The target is an HTH araC/xylS-type domain-containing protein from Roseobacteraceae.

Target sequence: MHRRIDVAELAALAGLSESWLTRAFKQSLGTTPQRWLTQLRVEAAMGLMTDTPMGLAEIAAAVGFADQAHLTRAFRAAQGETPGAWRKARTRVIASNHGSLVQERP

Starting nanobody sequence: QVQLQESGGGLEQPGGSLRLSCATSGVILYAYIVGWYRQAPGKQRELVATFISPRIAYYADFVEGRFTISRDNAKNTVYLQMNGLRPEDTAVYYCHAEDLAEIPTGGGHYWGQGTQVTVSS

Co-folded model of the target and the binder:
């Protein structure tokens, strides 16, 4: 279940001052605290998709999305395509020098 | 279980350099907000540097470009490169990790034991 997180709550969780966090969101990220957290979770999901074999439902839970559908909506809004499509385009199984899964970008 | 272990502190001269390391276990760094804090005697713990996204780091104003946070996902290690050290940088430095999945509940904060940095005056 989603909850709206106010600036004070997010600052406390991240160990940052409330005024700094507000300024940083406006200047550095161009966004609100909730959008910042969503973008952070999308970027974390990208790292997990690239560097681990975790499934999308597991990834959604690991980074704090309510479910895979939530990850999909947030990911599409940020990246322009679904997580599955993004991962497939970056993850093509080809035999490699290391004998492991190798990601190839067409 | 999440564990953080800092190393690399020590005694240094003004203007000198130190590199702090935070070895992490029980985590996949991508799923955590990681950063460095410090606490000088008689003062409150204060943020030094933290990742606010995988690509963007925030630094406290007092850092003034002297410190750089970085990480090595393959080694599950977070670093703080400290250059231009000053006596006022003397403090215990702590690695901190916060679980992204726990942010609404507030229960996913983890701290190391700290490493002492001392800069002679």
């Amino acid at each position: 279940m989603h909850r709206r997180i106010d600036v004070a709550e997010l600052a406390a969780l991240a160990g940052l001052s409330e005024s700094w966090l507000t300024r940083a969101f406006k200047q550095s990220l161009g966004t609100t605290p909730q959008r910042w957290l969503t973008q952070l979770r999308v970027e974390a999901a990208m790292g997990l998709m690239t560097d681990t074999p975790m499934g999308l439902a597991e990834i959604a839970a690991a980074v704090g999305f309510a479910d895979q559908a939530h990850l999909t909506r947030a990911f599409r809004a940020a990246q322009g395509e679904t997580p599955g499509a993004w991962r497939k385009a970056r993850t093509r199984v080809i035999a490699s020098n290391h004998g492991s899964l190798v990601q190839e970008r067409p | 279980q999440v564990q953080l272990q800092e190393s690399g502190g020590g005694l240094e001269q003004p203007g000198g350099s130190l590199r702090l390391s935070c070895a992490t276990s029980g985590v996949i760094l991508y799923a955590y907000i990681v950063g460095w804090y410090r606490q000088a005697p008689g003062k409150q713990r204060e943020l030094v540097a933290t990742f606010i996204s995988p690509r963007i780091a925030y630094y406290a104003d007092f850092v003034e470009g002297r410190f750089t946070i970085s990480r090595d996902n393959a080694k599950n290690t977070v670093y703080l490169q400290m250059n231009g050290l000053r006596p006022e940088d003397t403090a215990v430095y702590y690695c901190h990790a916060e679980d992204l999945a726990e942010i609404p509940t507030g229960g996913g904060h983890y701290w190391g034991q700290g490493t002492q940095v001392t800069v002679s005056s």

Every structure and outcome below reflects a computed prediction of the interface, and none was measured in a laboratory.

The first variant carries Y30W in CDR1, where the binder's Tyr30 lies against target Gly47, Leu48 and Asp51 and hydrogen-bonds to the aspartate. Predicted binding is essentially unchanged, so the starting design remains the running best. The pose shifts, but tryptophan keeps the same partners and hydrogen bond, suggesting that either aromatic donor suits this site.

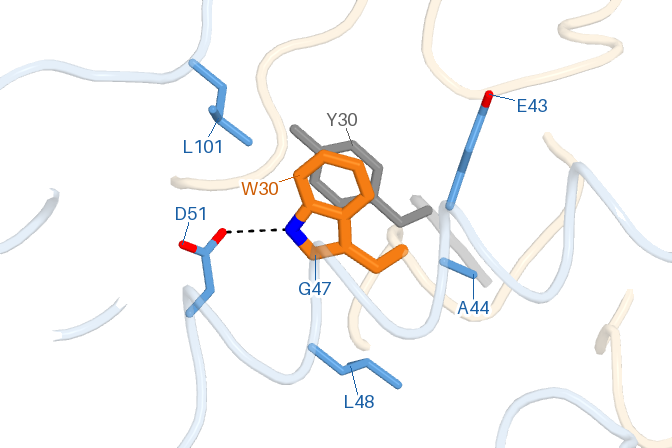
Y30W near target Gly47, Leu48 and Asp51, with the old side chain gray, the new one orange and target residues blue. Here and below, any dashes link polar atoms that lie close in one sampled model; some don't hold up in repeat predictions, and the text doesn't count them.

P54R replaces a CDR2 proline that rests on target Leu40 and Glu43. This variant is expected to bind about as well as the running best and is not kept. A backbone hydrogen bond to target Glu43 replaces the proline's packing, apparently an even trade.

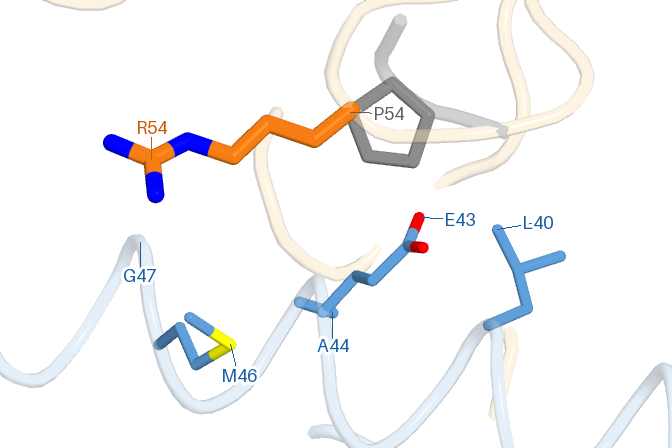
P54R with target Leu40, Glu43 and Ala44.

L100Y/H109Y alters CDR3, where Leu100 contacts target Leu40 and Val63 and makes a backbone hydrogen bond to Arg41, while binder His109 touches target Leu13. Predicted binding is greatly reduced, and both mutations are dropped. The nanobody cannot be placed reliably on the target, so no contacts reveal which tyrosine is responsible.

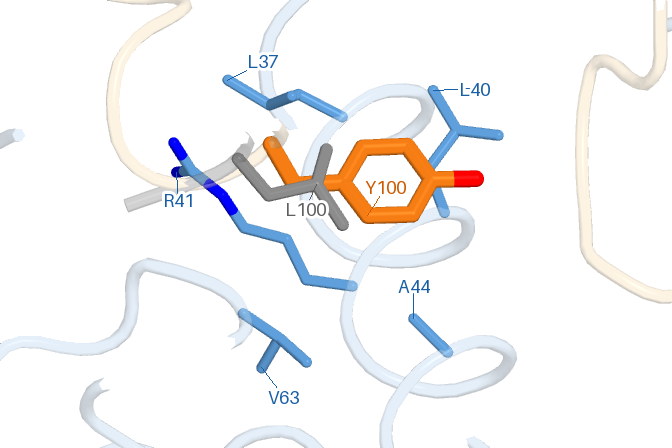
L100Y with target Leu37, Leu40, Arg41 and Val63.

I52N changes a CDR2 isoleucine that touches target Trp20 and Trp36, with a backbone hydrogen bond to the latter. The variant is a comparable predicted binder, and the running best stands. In a shifted pose, Asn52 keeps both interactions with target Trp36 and exchanges Trp20 for Gln27. Binder Ser53 gains a hydrogen bond to target Glu43, which may help offset lost packing.

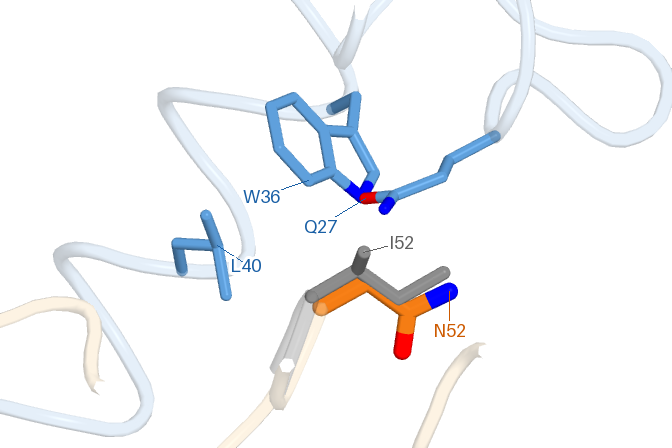
I52N with target Gln27, Trp36 and Leu40, the old binder overlaid on the new pose.

Y58W enlarges a CDR2 tyrosine lying against target Leu16 and Trp20. Predicted binding stays about level, and tyrosine is retained. Trp58 finds no consistent partner, and binder Glu98 leaves target Leu13, suggesting that these contacts contribute little in the starting design.

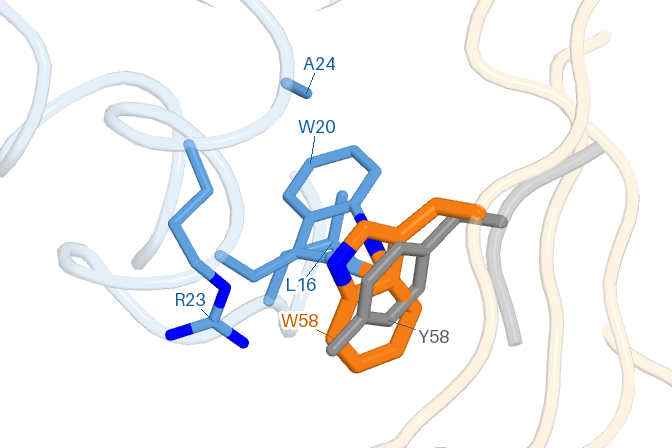
Y58W with target Leu16, Trp20, Arg23 and Ala24.

I52F/E98L replaces Ile52, beside target Trp20 and Trp36, together with CDR3 Glu98, beside target Leu13. The variant is a better predicted binder and becomes the running best. Phe52 keeps the isoleucine's interactions and also reaches target Ala24, Phe25 and Ser28, while Leu98 meets target Ala14. Binder Leu47 and Thr50 settle against target Trp20, and binder Asp61 forms a salt bridge with target Arg23. Fuller coverage of a nonpolar surface probably helps, although neither mutation can be credited alone.

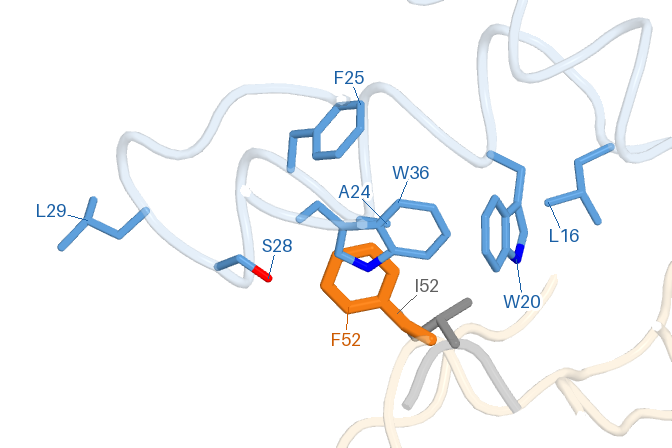
I52F with target Trp20, Ala24, Phe25, Ser28 and Trp36.

On this background, P104L replaces a CDR3 proline touching target Leu13. Predicted binding is improved, and the mutation joins the running best. Leu104 reaches target Met1 and Leu37, plausibly because a longer nonpolar side chain spans more of this patch. Binder Ile103 gains target Ala14 but loses a backbone hydrogen bond to Arg41, and binder Phe52 trades its packing against target Trp36 for Arg23 and Gln27.

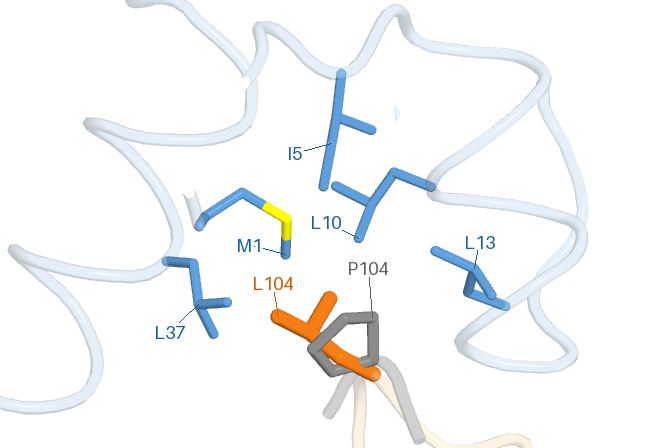
P104L with target Met1, Leu13 and Leu37.

L98F puts a ring in place of Leu98, which now contacts target Leu16. The variant is expected to be a weaker binder and is set aside. Phe98 lies against target Leu13 and Ala14 instead, and binder Ile103 loses its contact with that alanine. The ring may be too bulky to share the site.

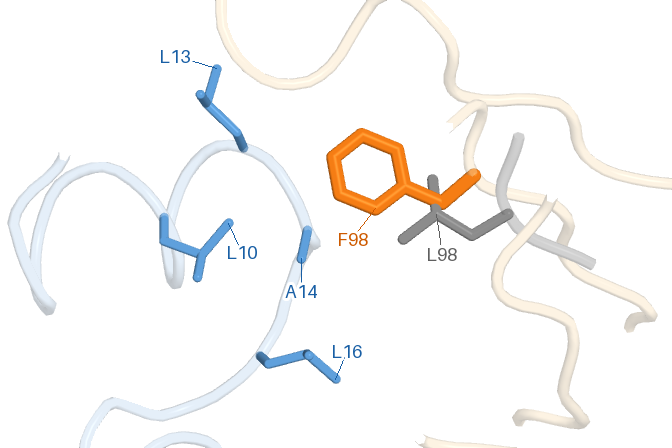
L98F with target Leu13, Ala14 and Leu16.

Y30N/S53L changes Tyr30, which contacts target Gly47, Leu48 and Asp51, and binder Ser53, which hydrogen-bonds to target Glu43. The result is a far poorer predicted binder, and neither mutation is kept. Asn30 reaches only target Gly47, while Leu53 touches target Leu40 and Glu43 without the hydrogen bond. Losing the ring and both hydrogen bonds is a likely cause, but the mutations' effects cannot be separated.

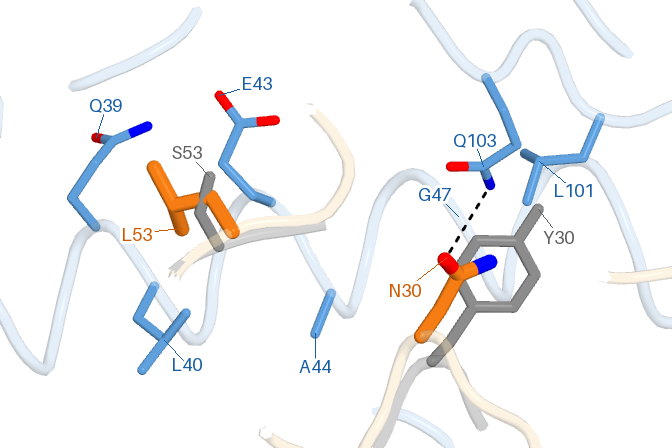
Y30N/S53L with target Leu40, Glu43 and Gly47.

Y58T/L104V shortens Tyr58, now touching and hydrogen-bonded to target Arg23, and binder Leu104, which contacts target Met1 and Leu37. Predicted binding is reduced, leaving the running best in place. Thr58 meets target Trp20, and Val104 makes only a backbone hydrogen bond to target Arg3. The shorter side chains seem unable to reach the former partners, though either change could dominate.

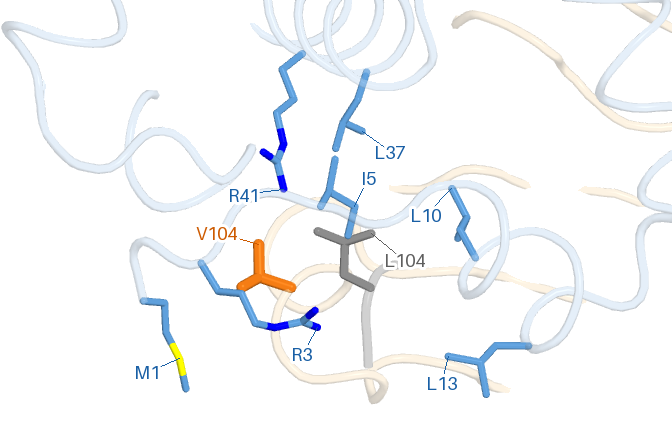
L104V with target Met1, Arg3 and Leu37.

I28P substitutes proline for a CDR1 isoleucine resting on target Leu48. This variant is expected to be a stronger binder and becomes the running best. Pro28 keeps the same partner. Elsewhere, binder Phe52 returns from target Arg23 and Gln27 to Phe25 and Trp36, and binder Ser53 loses its hydrogen bond. The local contact does not explain the gain; proline may stiffen the loop in a favorable shape.

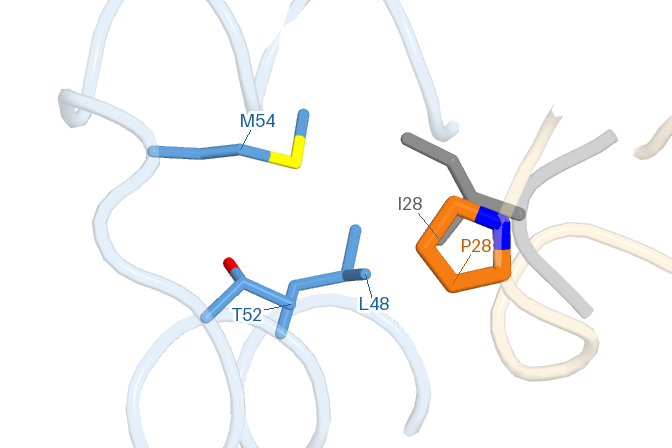
I28P with target Leu48, Thr52 and Met54.

L98I/L104S alters Leu98, against target Leu16, and binder Leu104, now against target Leu13 and Leu37. Predicted binding is sharply reduced, so both leucines stay. Ile98 moves to target Ala14, and Ser104 only grazes the target. The pose shifts, taking binder Leu47 and Thr50 off target Trp20. Serine probably covers the nonpolar patch poorly, although isoleucine's different branching may also matter.

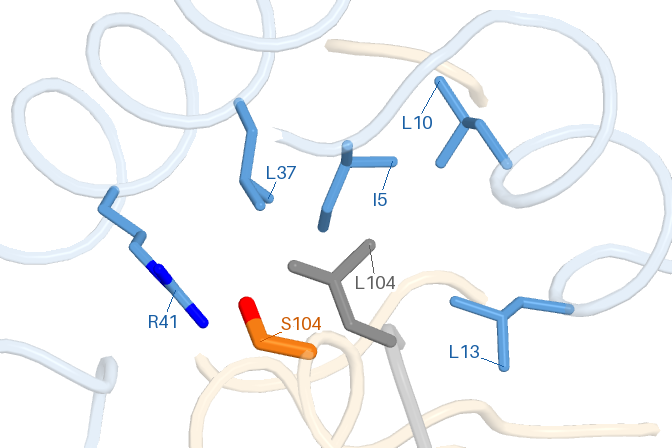
L104S with target Leu13, Leu37 and Arg41.

R55D/L100N reverses the charge of CDR2 Arg55, salt-bridged to target Glu43, and replaces binder Leu100, which lies against target Leu40 and Arg41. The variant is a poorer predicted binder and is discarded. Asp55 has no stable partner, and Asn100 retains the backbone hydrogen bond to target Arg41 without the packing. Both the lost charge pair and the lost nonpolar contact could contribute.

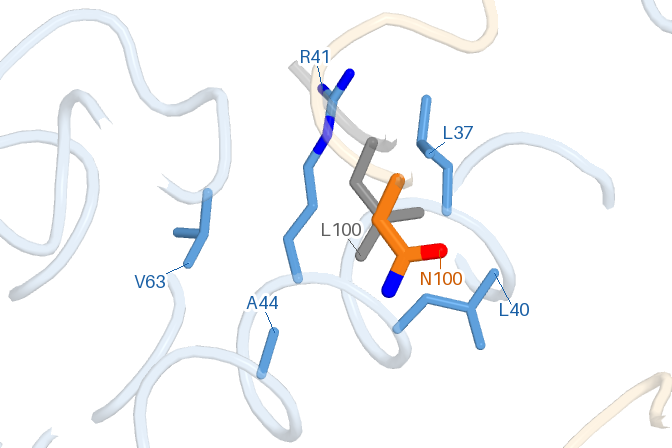
L100N with target Leu40, Arg41 and Val63.

L100Q changes only Leu100, the neighbor of target Leu40 and Arg41. Weaker binding is expected, and the running best is retained. Gln100 still touches target Leu40 but loses both the packing and the backbone hydrogen bond with Arg41. A polar amide appears to fit this largely nonpolar site less well than leucine.

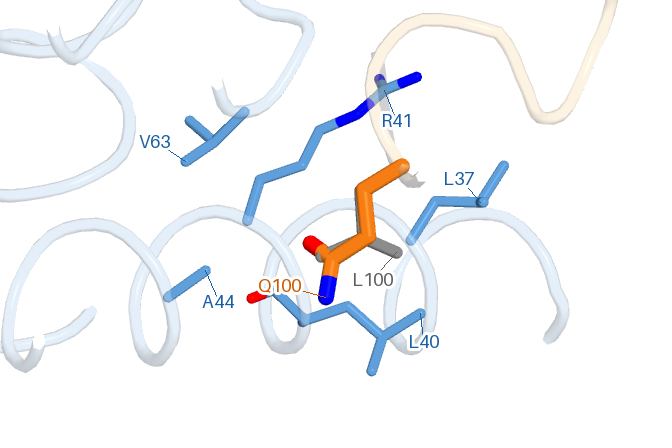
L100Q with target Leu37, Leu40 and Arg41.

L100S places a small hydroxyl side chain at the same leucine's site beside target Leu40 and Arg41. Predicted binding is greatly reduced, and the mutation is rejected. Ser100 keeps only target Leu40, while binder Pro28 and Tyr30 both lose target Leu48. Removing bulk as well as nonpolar character may loosen the interface as far as CDR1.

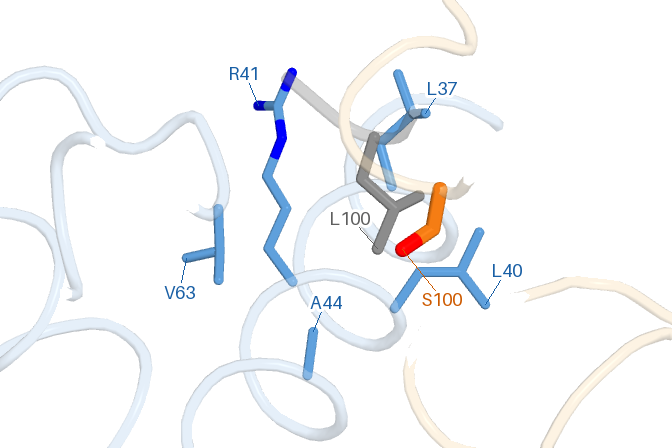
L100S with target Leu40, Arg41 and Ala44.

S53G removes the side chain of Ser53, which now only brushes target Leu40. The variant is a poorer predicted binder, so serine stays. Gly53 makes the same marginal contact, and binder Phe52 gains target Leu21. These contacts do not account for the decline, which may reflect a more flexible CDR2.

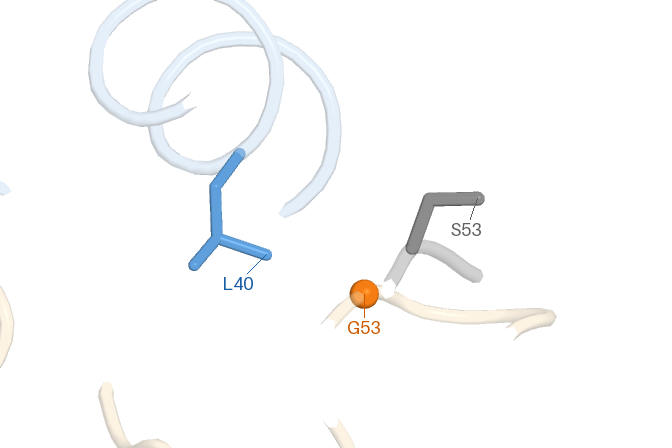
S53G with target Leu40.

The best design overall carries I28P/I52F/E98L/P104L. It is a far better predicted binder than the starting nanobody, and its interface is modelled with confidence.

Final sequence: QVQLQESGGGLEQPGGSLRLSCATSGVPLYAYIVGWYRQAPGKQRELVATFFSPRIAYYADFVEGRFTISRDNAKNTVYLQMNGLRPEDTAVYYCHALDLAEILTGGGHYWGQGTQVTVSS

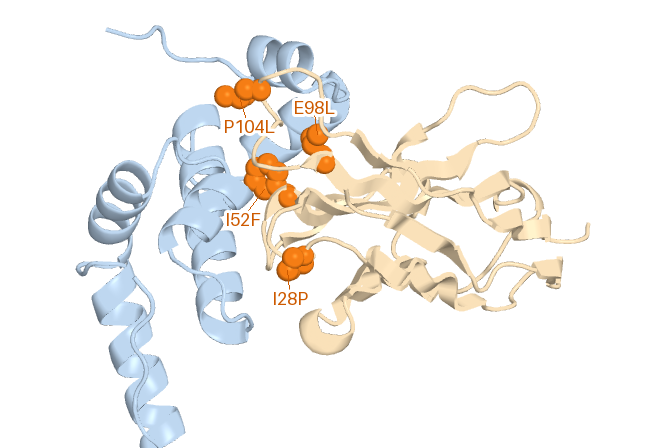
The final complex, with the target pale blue, the binder pale orange and side chains that differ from the start shown as orange spheres.

The predictions favor a binder that covers this target's nonpolar helical surfaces with well-sized hydrophobic side chains. In CDR3, that means Leu98 against target Leu16, Leu100 against target Leu40 and Arg41, and Leu104 against target Leu13 and Leu37. In CDR2, Phe52 fits among target Ala24, Phe25 and Trp36, though its benefit is seen only together with E98L, and binder Arg55 complements target Glu43. In CDR1, they favor Pro28 beside target Leu48 and an aromatic hydrogen-bond donor at position 30 for target Asp51.

The clearest changes to avoid, on these predictions, are polar residues at binder position 100, phenylalanine at 98 and glycine at 53. Smaller side chains at 30 or 104 and an acid at 55 also appear unfavorable, but that evidence comes only from paired mutations.